Student: The target is dynein light chain roadblock-type 2 from Cyprinodon: MDGVEETLKRIESNASVAGTIVLNSEGVPIRSSFDSGTSSRYGREVSEITALARSAVRDLDPQNDLQLLCIRFNKREIIIGAENNCLLIVFKNLPE

The starting nanobody, numbered sequentially along the chain, is: QVQLVESGGGSAQPGGSLRLSCAVSGSNFRVNSMGWFRQAPGKQRELVARIFSATGYINYADSVKGRFTISRDNGWNTVYLQSNSLKPEDSAVYYCNVVLQLGEGYPGDQYWGQGTQVTVSS

Predicted starting complex, target first:
């Protein structure tokens, strides 16, 4: 979709963004900066973590849904958000 | 650790061309992505073009699409920027950027070159 591509261009224009993956509603990678094997592995792992986080959010507030999940480690960050019925995964290298 | 050395900058007339090169040196490295960013005086550093090694996907800034072409050698040791149809607004310091892989396919640290000046006369 043009909206997803425009969003990715803006995200990828940031030097701290090392790559992106777009998952469809079934958790299948449909666009990726990475090879297919890496994309499938990340897609599976992110889908599992996101499902648990979504469940936790709905347990706390049944009228709401997970909007954003951020995982930060060792000066790196993985941001997972919803965009047009897709999951958008952004891999960032944080500045010191 | 890697070192990045840019070359190929200089002066050009409007409508002219320059070819920038960035040599990446070091031991036991694999590239996740390579690219070019630029910074004009008083402005923030902005993307020009970026290529991802796993897929060959290329992201160009809208301002250079159709005029600039990013490429690389087969070994991912050198990245190039062929800059055609140059305009005065393309004048800037151009920086090479490399992101290495950390392990199998995972993005690692990023590195920058020292910059090379491109000046397009007005």
């Amino acid at each position: 979709m043009d909206g997803v591509e425009e969003t990715l261009k803006r995200i990828e224009s940031n030097a701290s963004v090392a790559g992106t993956i777009v998952l469809n509603s079934e958790g299948v990678p449909i666009r990726s900066s990475f090879d297919s094997g890496t994309s499938s592995r990340y897609g599976r792992e992110v889908s599992e973590i996101t499902a648990l986080a979504r469940s936790a959010v709905r347990d706390l507030d049944p009228q709401n849904d997970l909007q954003l999940l951020c995982i930060r480690f060792n000066k790196r960050e993985i941001i997972i958000g919803a965009e047009n019925n897709c999951l958008l995964i952004v891999f960032k290298n944080l500045p010191e | 650790q890697v070192q990045l050395v840019e070359s190929g900058g200089g002066s050009a007339q409007p409508g002219g061309s320059l070819r920038l090169s960035c040599a990446v040196s070091g031991s036991n490295f694999r590239v996740n992505s390579m690219g070019w960013f630029r910074q004009a005086p008083g402005k923030q550093r902005e993307l020009v073009a970026r290529i991802f090694s796993a897929t060959g996907y290329i992201n160009y800034a809208d301002s250079v699409k159709g005029r600039f072409t990013i490429s690389r050698d087969n070994g991912w040791n050198t990245v190039y920027l062929q800059s055609n149809s140059l305009k005065p607004e393309d004048s800037a310091v151009y920086y090479c950027n490399v992101v290495l892989q950390l392990g199998e396919g995972y993005p690692g640290d990023q590195y920058w070159g020292q910059g090379t000046q491109v000046t397009v006369s007005s």

Tutor: The structures and binding changes here are all predictions, not measurements.

Student: Does Y106W+Q110M strengthen or weaken the predicted complex?

Tutor: It strengthens it, so this mutant becomes the running best. In CDR3, Y106 lies against target Y42, F73, R76 and F91, while W106 meets Y42, I78 and F91. The larger ring may suit this mostly hydrophobic patch. M110, like the glutamine before it, only grazes the target. Neither mutation can be credited alone.

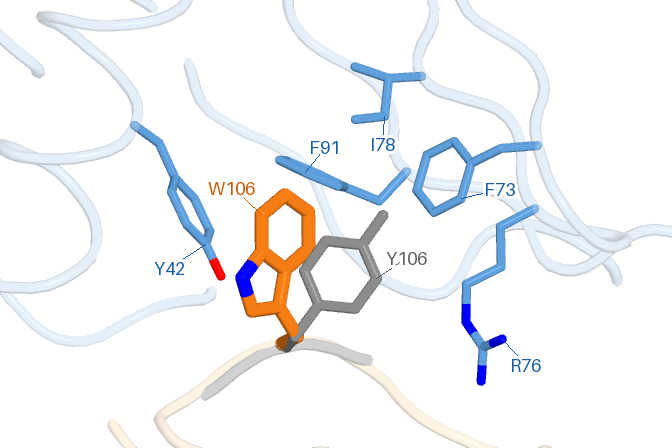
Y106W beside target Y42, F73, I78 and F91, with the old side chain gray, the new one orange and target residues blue. The close-ups each come from a single predicted structure, whose polar contacts are dashed; the text follows the consensus of the predictions, so the two can differ.

Student: If R50L+M110Y were built, would it be expected to beat the running best?

Tutor: Probably not; it falls far short, with no reliable binding position. R50 in CDR2 hydrogen-bonds to the backbone of target V17, which leucine's side chain cannot do. Tyrosine also adds bulk at binder position 110, so either could be responsible.

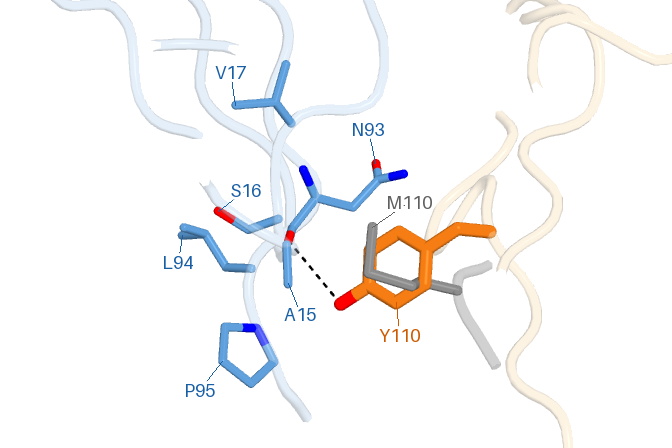
M110Y near target A15, S16, V17 and N93.

Student: Does N59K+P107E make the modelled binder bind better?

Tutor: No, it is predicted to bind far worse, and its placement is uncertain. P107 in CDR3 rests against target A18, F34 and F91, an unwelcoming setting for glutamate. N59 in CDR2 skims target K9, E12 and S13, so a lysine there might be repelled by K9.

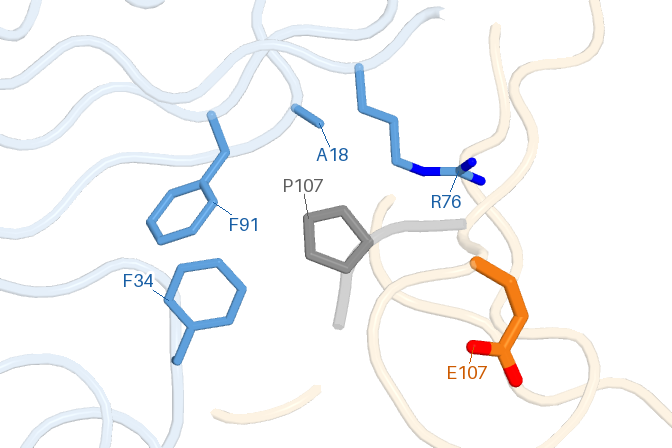
P107E, overlaid on the earlier pose, with target A18, F34, R76 and F91.

Student: Is the binder improved by F52Y+T55R?

Tutor: It appears not; predicted binding hardly changes, so neither is kept. In CDR2, Y52 leans on target S33 just as phenylalanine does, and R55 stays as peripheral as threonine. Neither adds a polar bond, and binder P107 loses its backbone hydrogen bond to target R76.

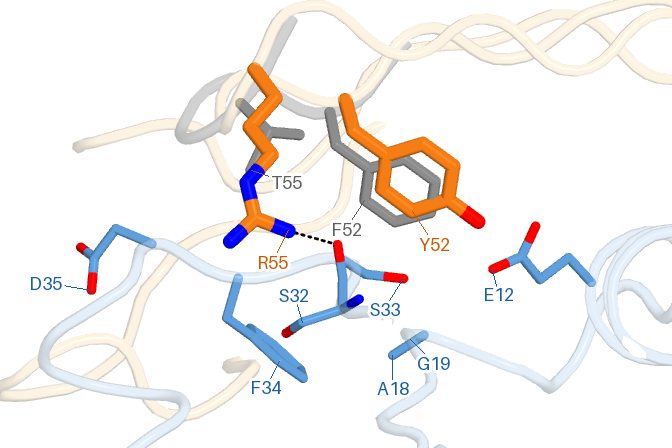
F52Y+T55R near target S32, S33 and F34.

Student: Would R50E+G108W+M110Q make the binder better?

Tutor: Probably not; it looks far worse, and no dependable complex emerges. Glutamate reverses the charge of R50 and cannot donate its hydrogen bond to target V17. Tryptophan adds bulk where the CDR3 backbone at G108 bonds to target N93, and position 110 reverts to glutamine. Their effects can't be separated.

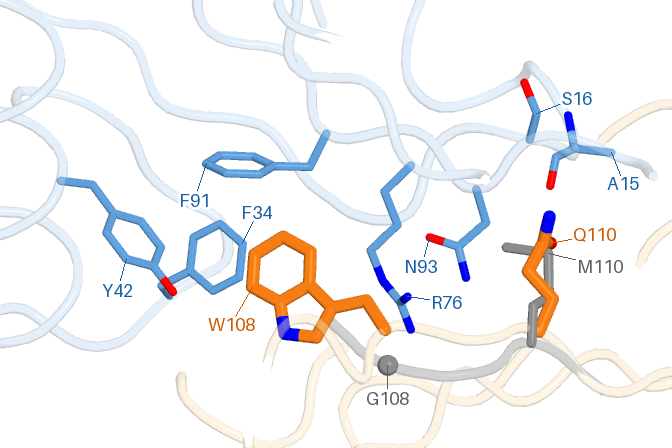
G108W+M110Q, overlaid on the earlier pose, with target A15, F34, R76 and N93.

Student: Is G108D+M110I likely to strengthen binding?

Tutor: No, it probably weakens it. D108 gains a salt bridge to target R76, I110 settles against target N93, and binder W106 hydrogen-bonds to N93. But the backbone bonds from binder 107 and 108 disappear, as do the contacts of W106 with target Y42 and P107 with target F91. The gains seem not to repay a disturbed loop.

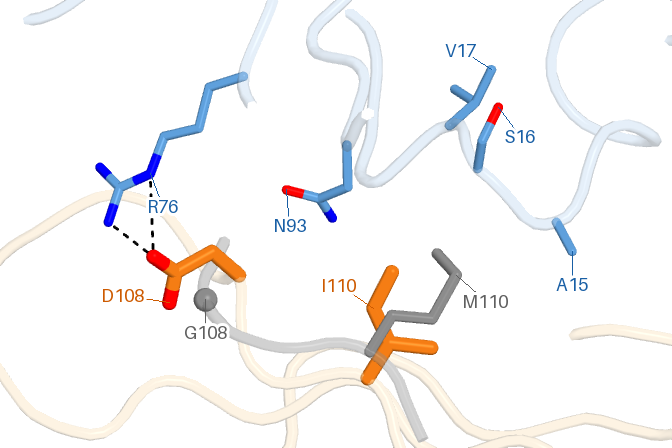
G108D+M110I with target V17, R76 and N93.

Student: Does F52T+N59K strengthen or weaken the computed complex?

Tutor: It weakens it greatly, leaving no trustworthy arrangement. Threonine removes the ring that rests on target S33, and lysine again brings positive charge near target K9. N59K has now appeared in two large declines, but never alone.

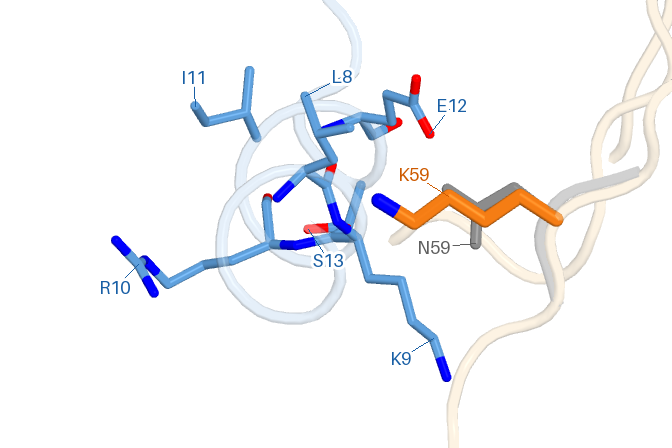
N59K, overlaid on the earlier pose, near target K9, E12 and S13.

Student: Would a W106V+P107N mutant be predicted to beat the running best?

Tutor: Probably not; they'd be even, so it is set aside. V106 only brushes target R76. N107 keeps the backbone bond to R76 but gives up proline's hydrophobic contacts, while binder M110 gains contact with target A18. The contacts don't explain why losing so much costs so little.

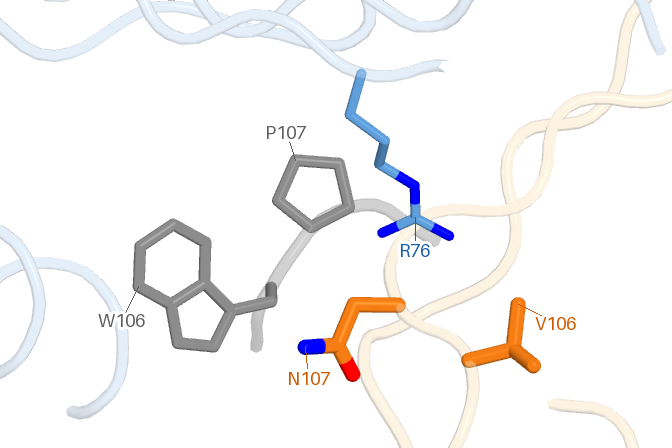
W106V+P107N, with the old binder overlaid on the new pose, beside target R76.

Student: Does R50Q+G108Y raise predicted binding?

Tutor: No, it stays about the same, and the running best stands. Q50 loses the bond to target V17, and binder N32 and Y57 lose hydrogen bonds too. However, Y108 nestles among target A18, F34, F91 and N93 and bonds to the K92 backbone, while binder R30 forms a salt bridge with target D35. Gains may offset losses, so neither R50 nor G108 looks irreplaceable.

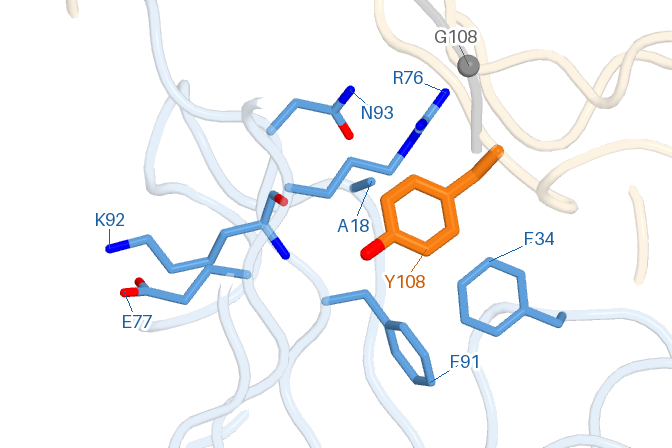
G108Y among target A18, F34, F91, K92 and N93.

Student: Is the design improved by N32R+N59K?

Tutor: It appears not; predicted binding worsens sharply, with no convincing placement. N32 in CDR1 hydrogen-bonds to the backbone of target A18, and arginine may be too long for that spot. N59K is present again, though, so N32R may not be the cause.

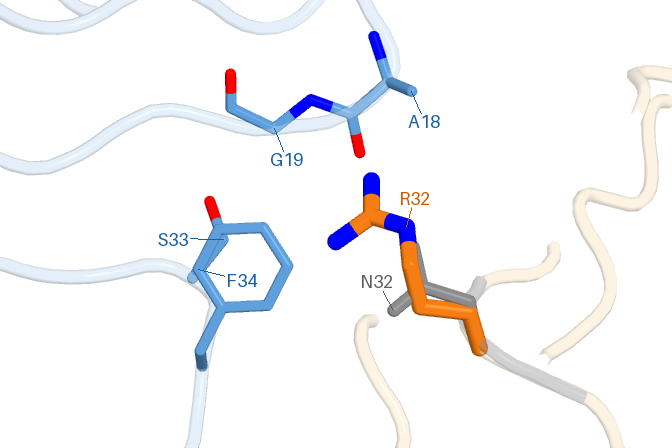
N32R, overlaid on the earlier pose, near target A18, G19, S33 and F34.

Student: Would Y57R+E104G make a better binder?

Tutor: Probably, yes, and it becomes the running best. In CDR2, Y57 hydrogen-bonds to target E12 and R31; R57 instead makes a salt bridge with E12 and a hydrogen bond to target S33. CDR3 position 104 keeps its backbone bond to target R41 without needing a side chain. Binder V99 and M110 gain contact with target A18, while P107 trades A18 for target Y42. The charge pairing is a plausible contributor, but isn't isolated.

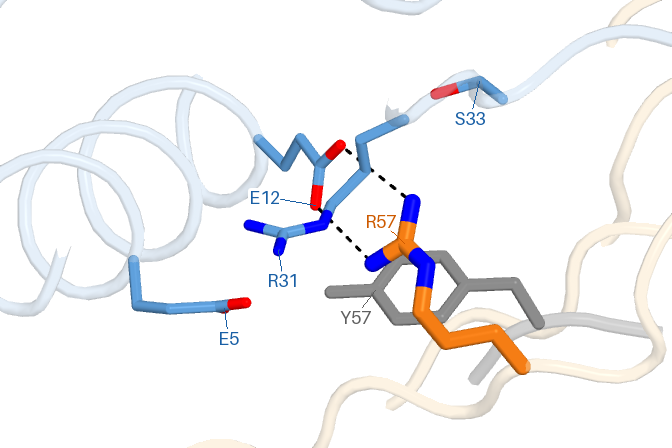
Y57R with target E12, R31 and S33.

Student: Is R50Y+D109T likely to strengthen binding?

Tutor: No, it probably weakens it a great deal. R50 bonds to the backbone of target E12 and V17, whereas Y50 finds no lasting partner. In CDR3, T109 replaces a salt bridge to target R76 with a glancing touch, and binder G108 loses its bond to target N93. Both loops give up polar anchors with nothing in return.

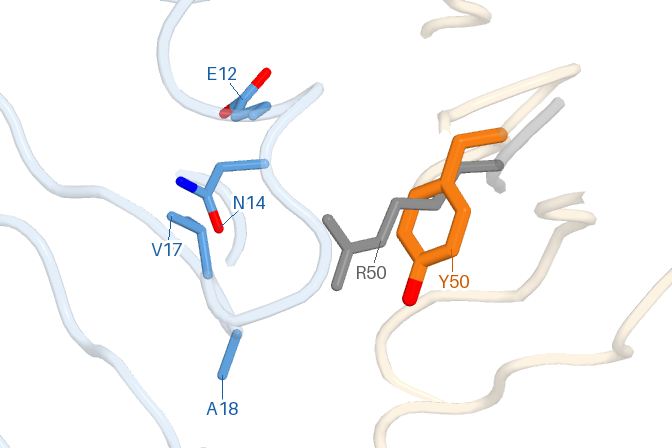
R50Y near target E12, N14, V17 and A18.

Student: Does G104S+G108R+M110L strengthen or weaken the modelled complex?

Tutor: It weakens it. All three positions lose backbone hydrogen bonds: 104 to target R41, and 108 and 110 to target N93. L110 also gives up target A18. The glycines may help this loop adopt its shape, and R108 brings a like charge near target R76.

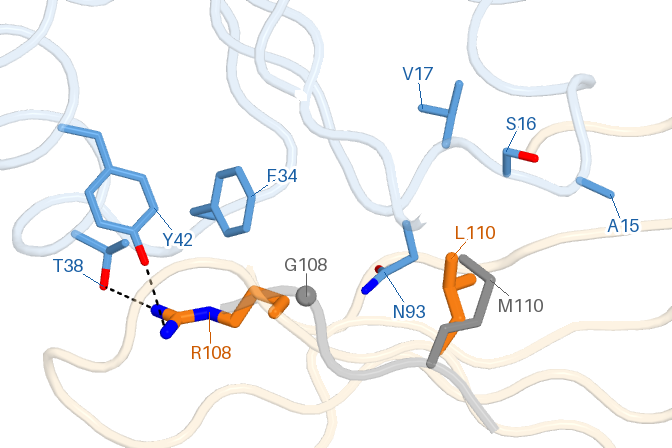
G108R+M110L with target V17, F34, Y42 and N93.

Student: If W106F+M110L were made, would it be expected to outdo the running best?

Tutor: Probably not; it would fall short. F106 reaches target R76 and F91 as well as Y42 and F73, so touching more residues doesn't guarantee a gain. L110 loses methionine's contact with target A18 and its backbone bond to N93, and binder V99 loses A18 too. Branched leucine may fit less well than flexible methionine.

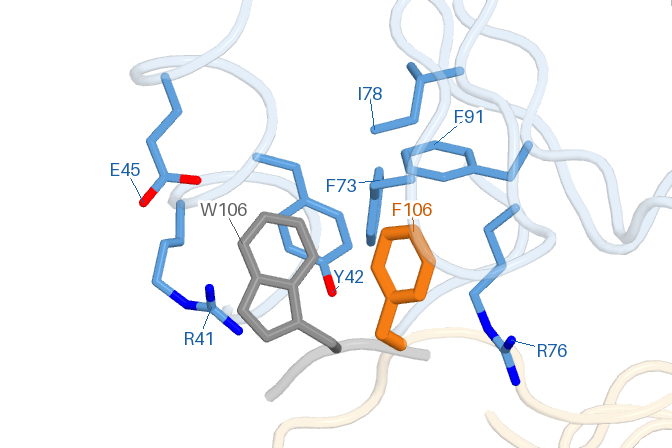
W106F with target Y42, F73, R76 and F91.

Student: Does R57Y+W106Y make the binder bind better in the predictions?

Tutor: No, it binds worse. Both mutations restore starting residues. Y57 only skims target E12 and R31, forfeiting the salt bridge, and Y106 meets target T38 and Y42 but not F73. A new backbone bond from binder G104 to T38 apparently doesn't compensate. That supports R57 and W106 as a pair.

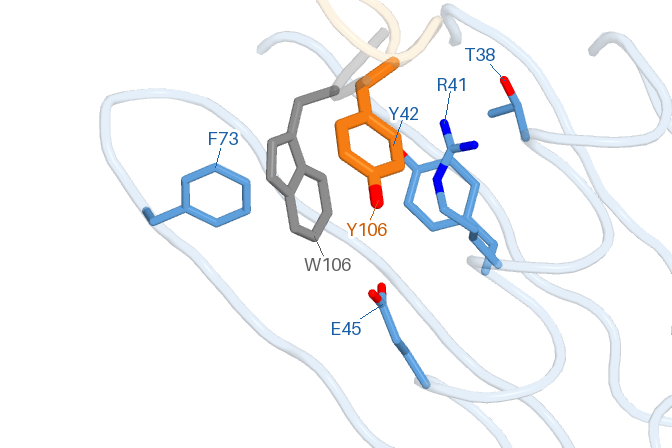
W106Y with target T38, Y42 and F73.

Student: Is the binder improved by S33D+G108R?

Tutor: It appears not; predicted binding drops steeply, and the binder's position becomes unclear. Binder S33 in CDR1 lightly touches target A18, which offers aspartate no countercharge. Arginine at 108 may again clash with the charge of target R76. Either could matter.

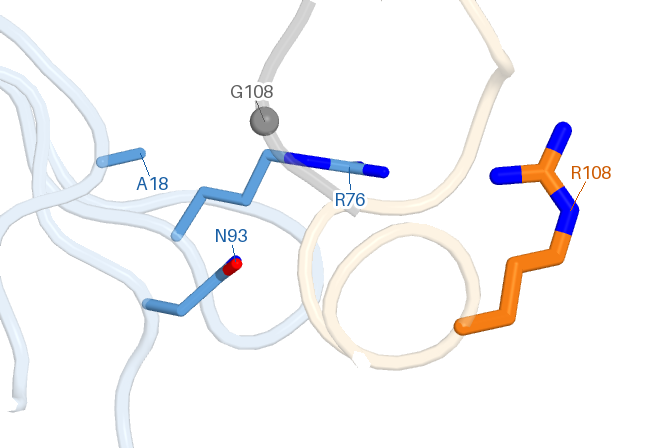
G108R, overlaid on the earlier pose, near target A18, R76 and N93.

Student: Would S53A+D109Y make the binder better?

Tutor: Probably, yes, giving a new running best. Y109 exchanges the salt bridge with target R76 for a hydrogen bond and close side-chain contact. An aromatic ring can lie favorably along arginine, which threonine cannot do. CDR2 position 53 has no persistent target contact either way, though it could act indirectly.

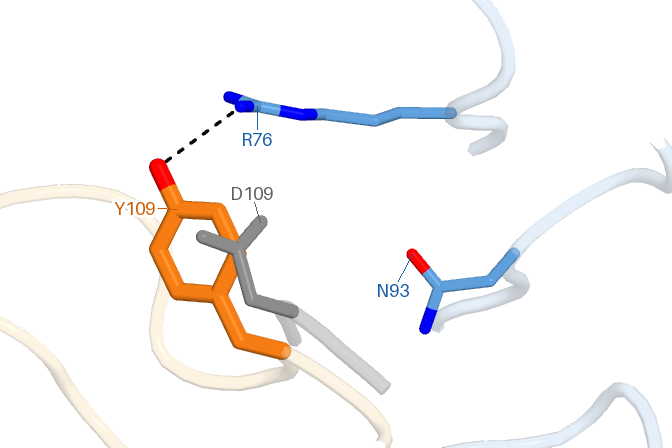
D109Y beside target R76 and N93.

Student: Is S33A+L100V+L102F likely to strengthen binding?

Tutor: Yes, likely, and all three are kept. The contacts don't explain it: none of the new residues consistently touches the target, and binder R50 loses a bond to the backbone of target A18. An effect on loop shape is only a guess.

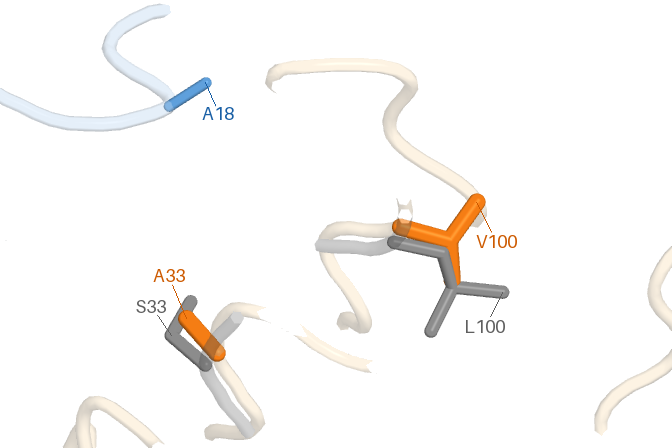
S33A+L100V near target A18.

Student: Which design is best overall?

Tutor: This last mutant, predicted to bind far better than the start, with a confidently modelled interface. It carries S33A, S53A, Y57R, L100V, L102F, E104G, Y106W, D109Y and Q110M: QVQLVESGGGSAQPGGSLRLSCAVSGSNFRVNAMGWFRQAPGKQRELVARIFAATGRINYADSVKGRFTISRDNGWNTVYLQSNSLKPEDSAVYYCNVVVQFGGGWPGYMYWGQGTQVTVSS

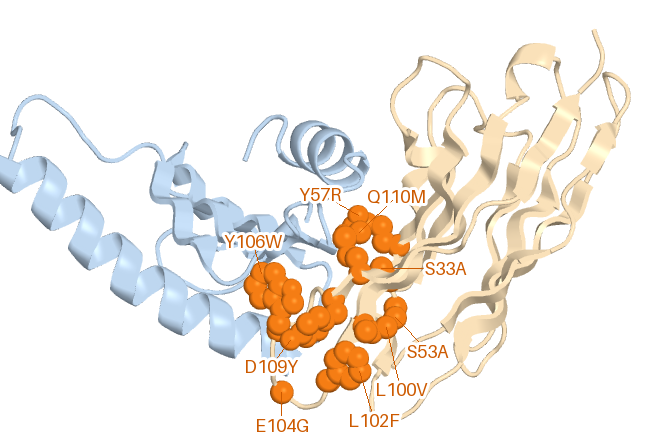
The whole final complex, with the target pale blue, the binder pale orange and side chains that differ from the start as orange spheres.

Student: What does this target want from a binder?

Tutor: In CDR2, the predictions favor arginine at 50 for the backbone of target E12 and V17, an aromatic at 52 against target S33, and R57 paired with E12. In CDR3, they favor W106 and P107 on the hydrophobic patch around target Y42, F73 and F91, although a valine and asparagine pair holds level. They also favor glycines at 104 and 108, bonding through the backbone to target R41 and N93, tyrosine at 109 along target R76, and methionine at 110 by target A18. Framework F37, L47 and W112 cover target S13 and A15.

The predictions discourage lysine at binder 59, charges at 32, 33, 107 or 108, branched side chains at 110, and losing R50 without compensating contacts. These mutations all come in combinations, so each individual preference remains an inference.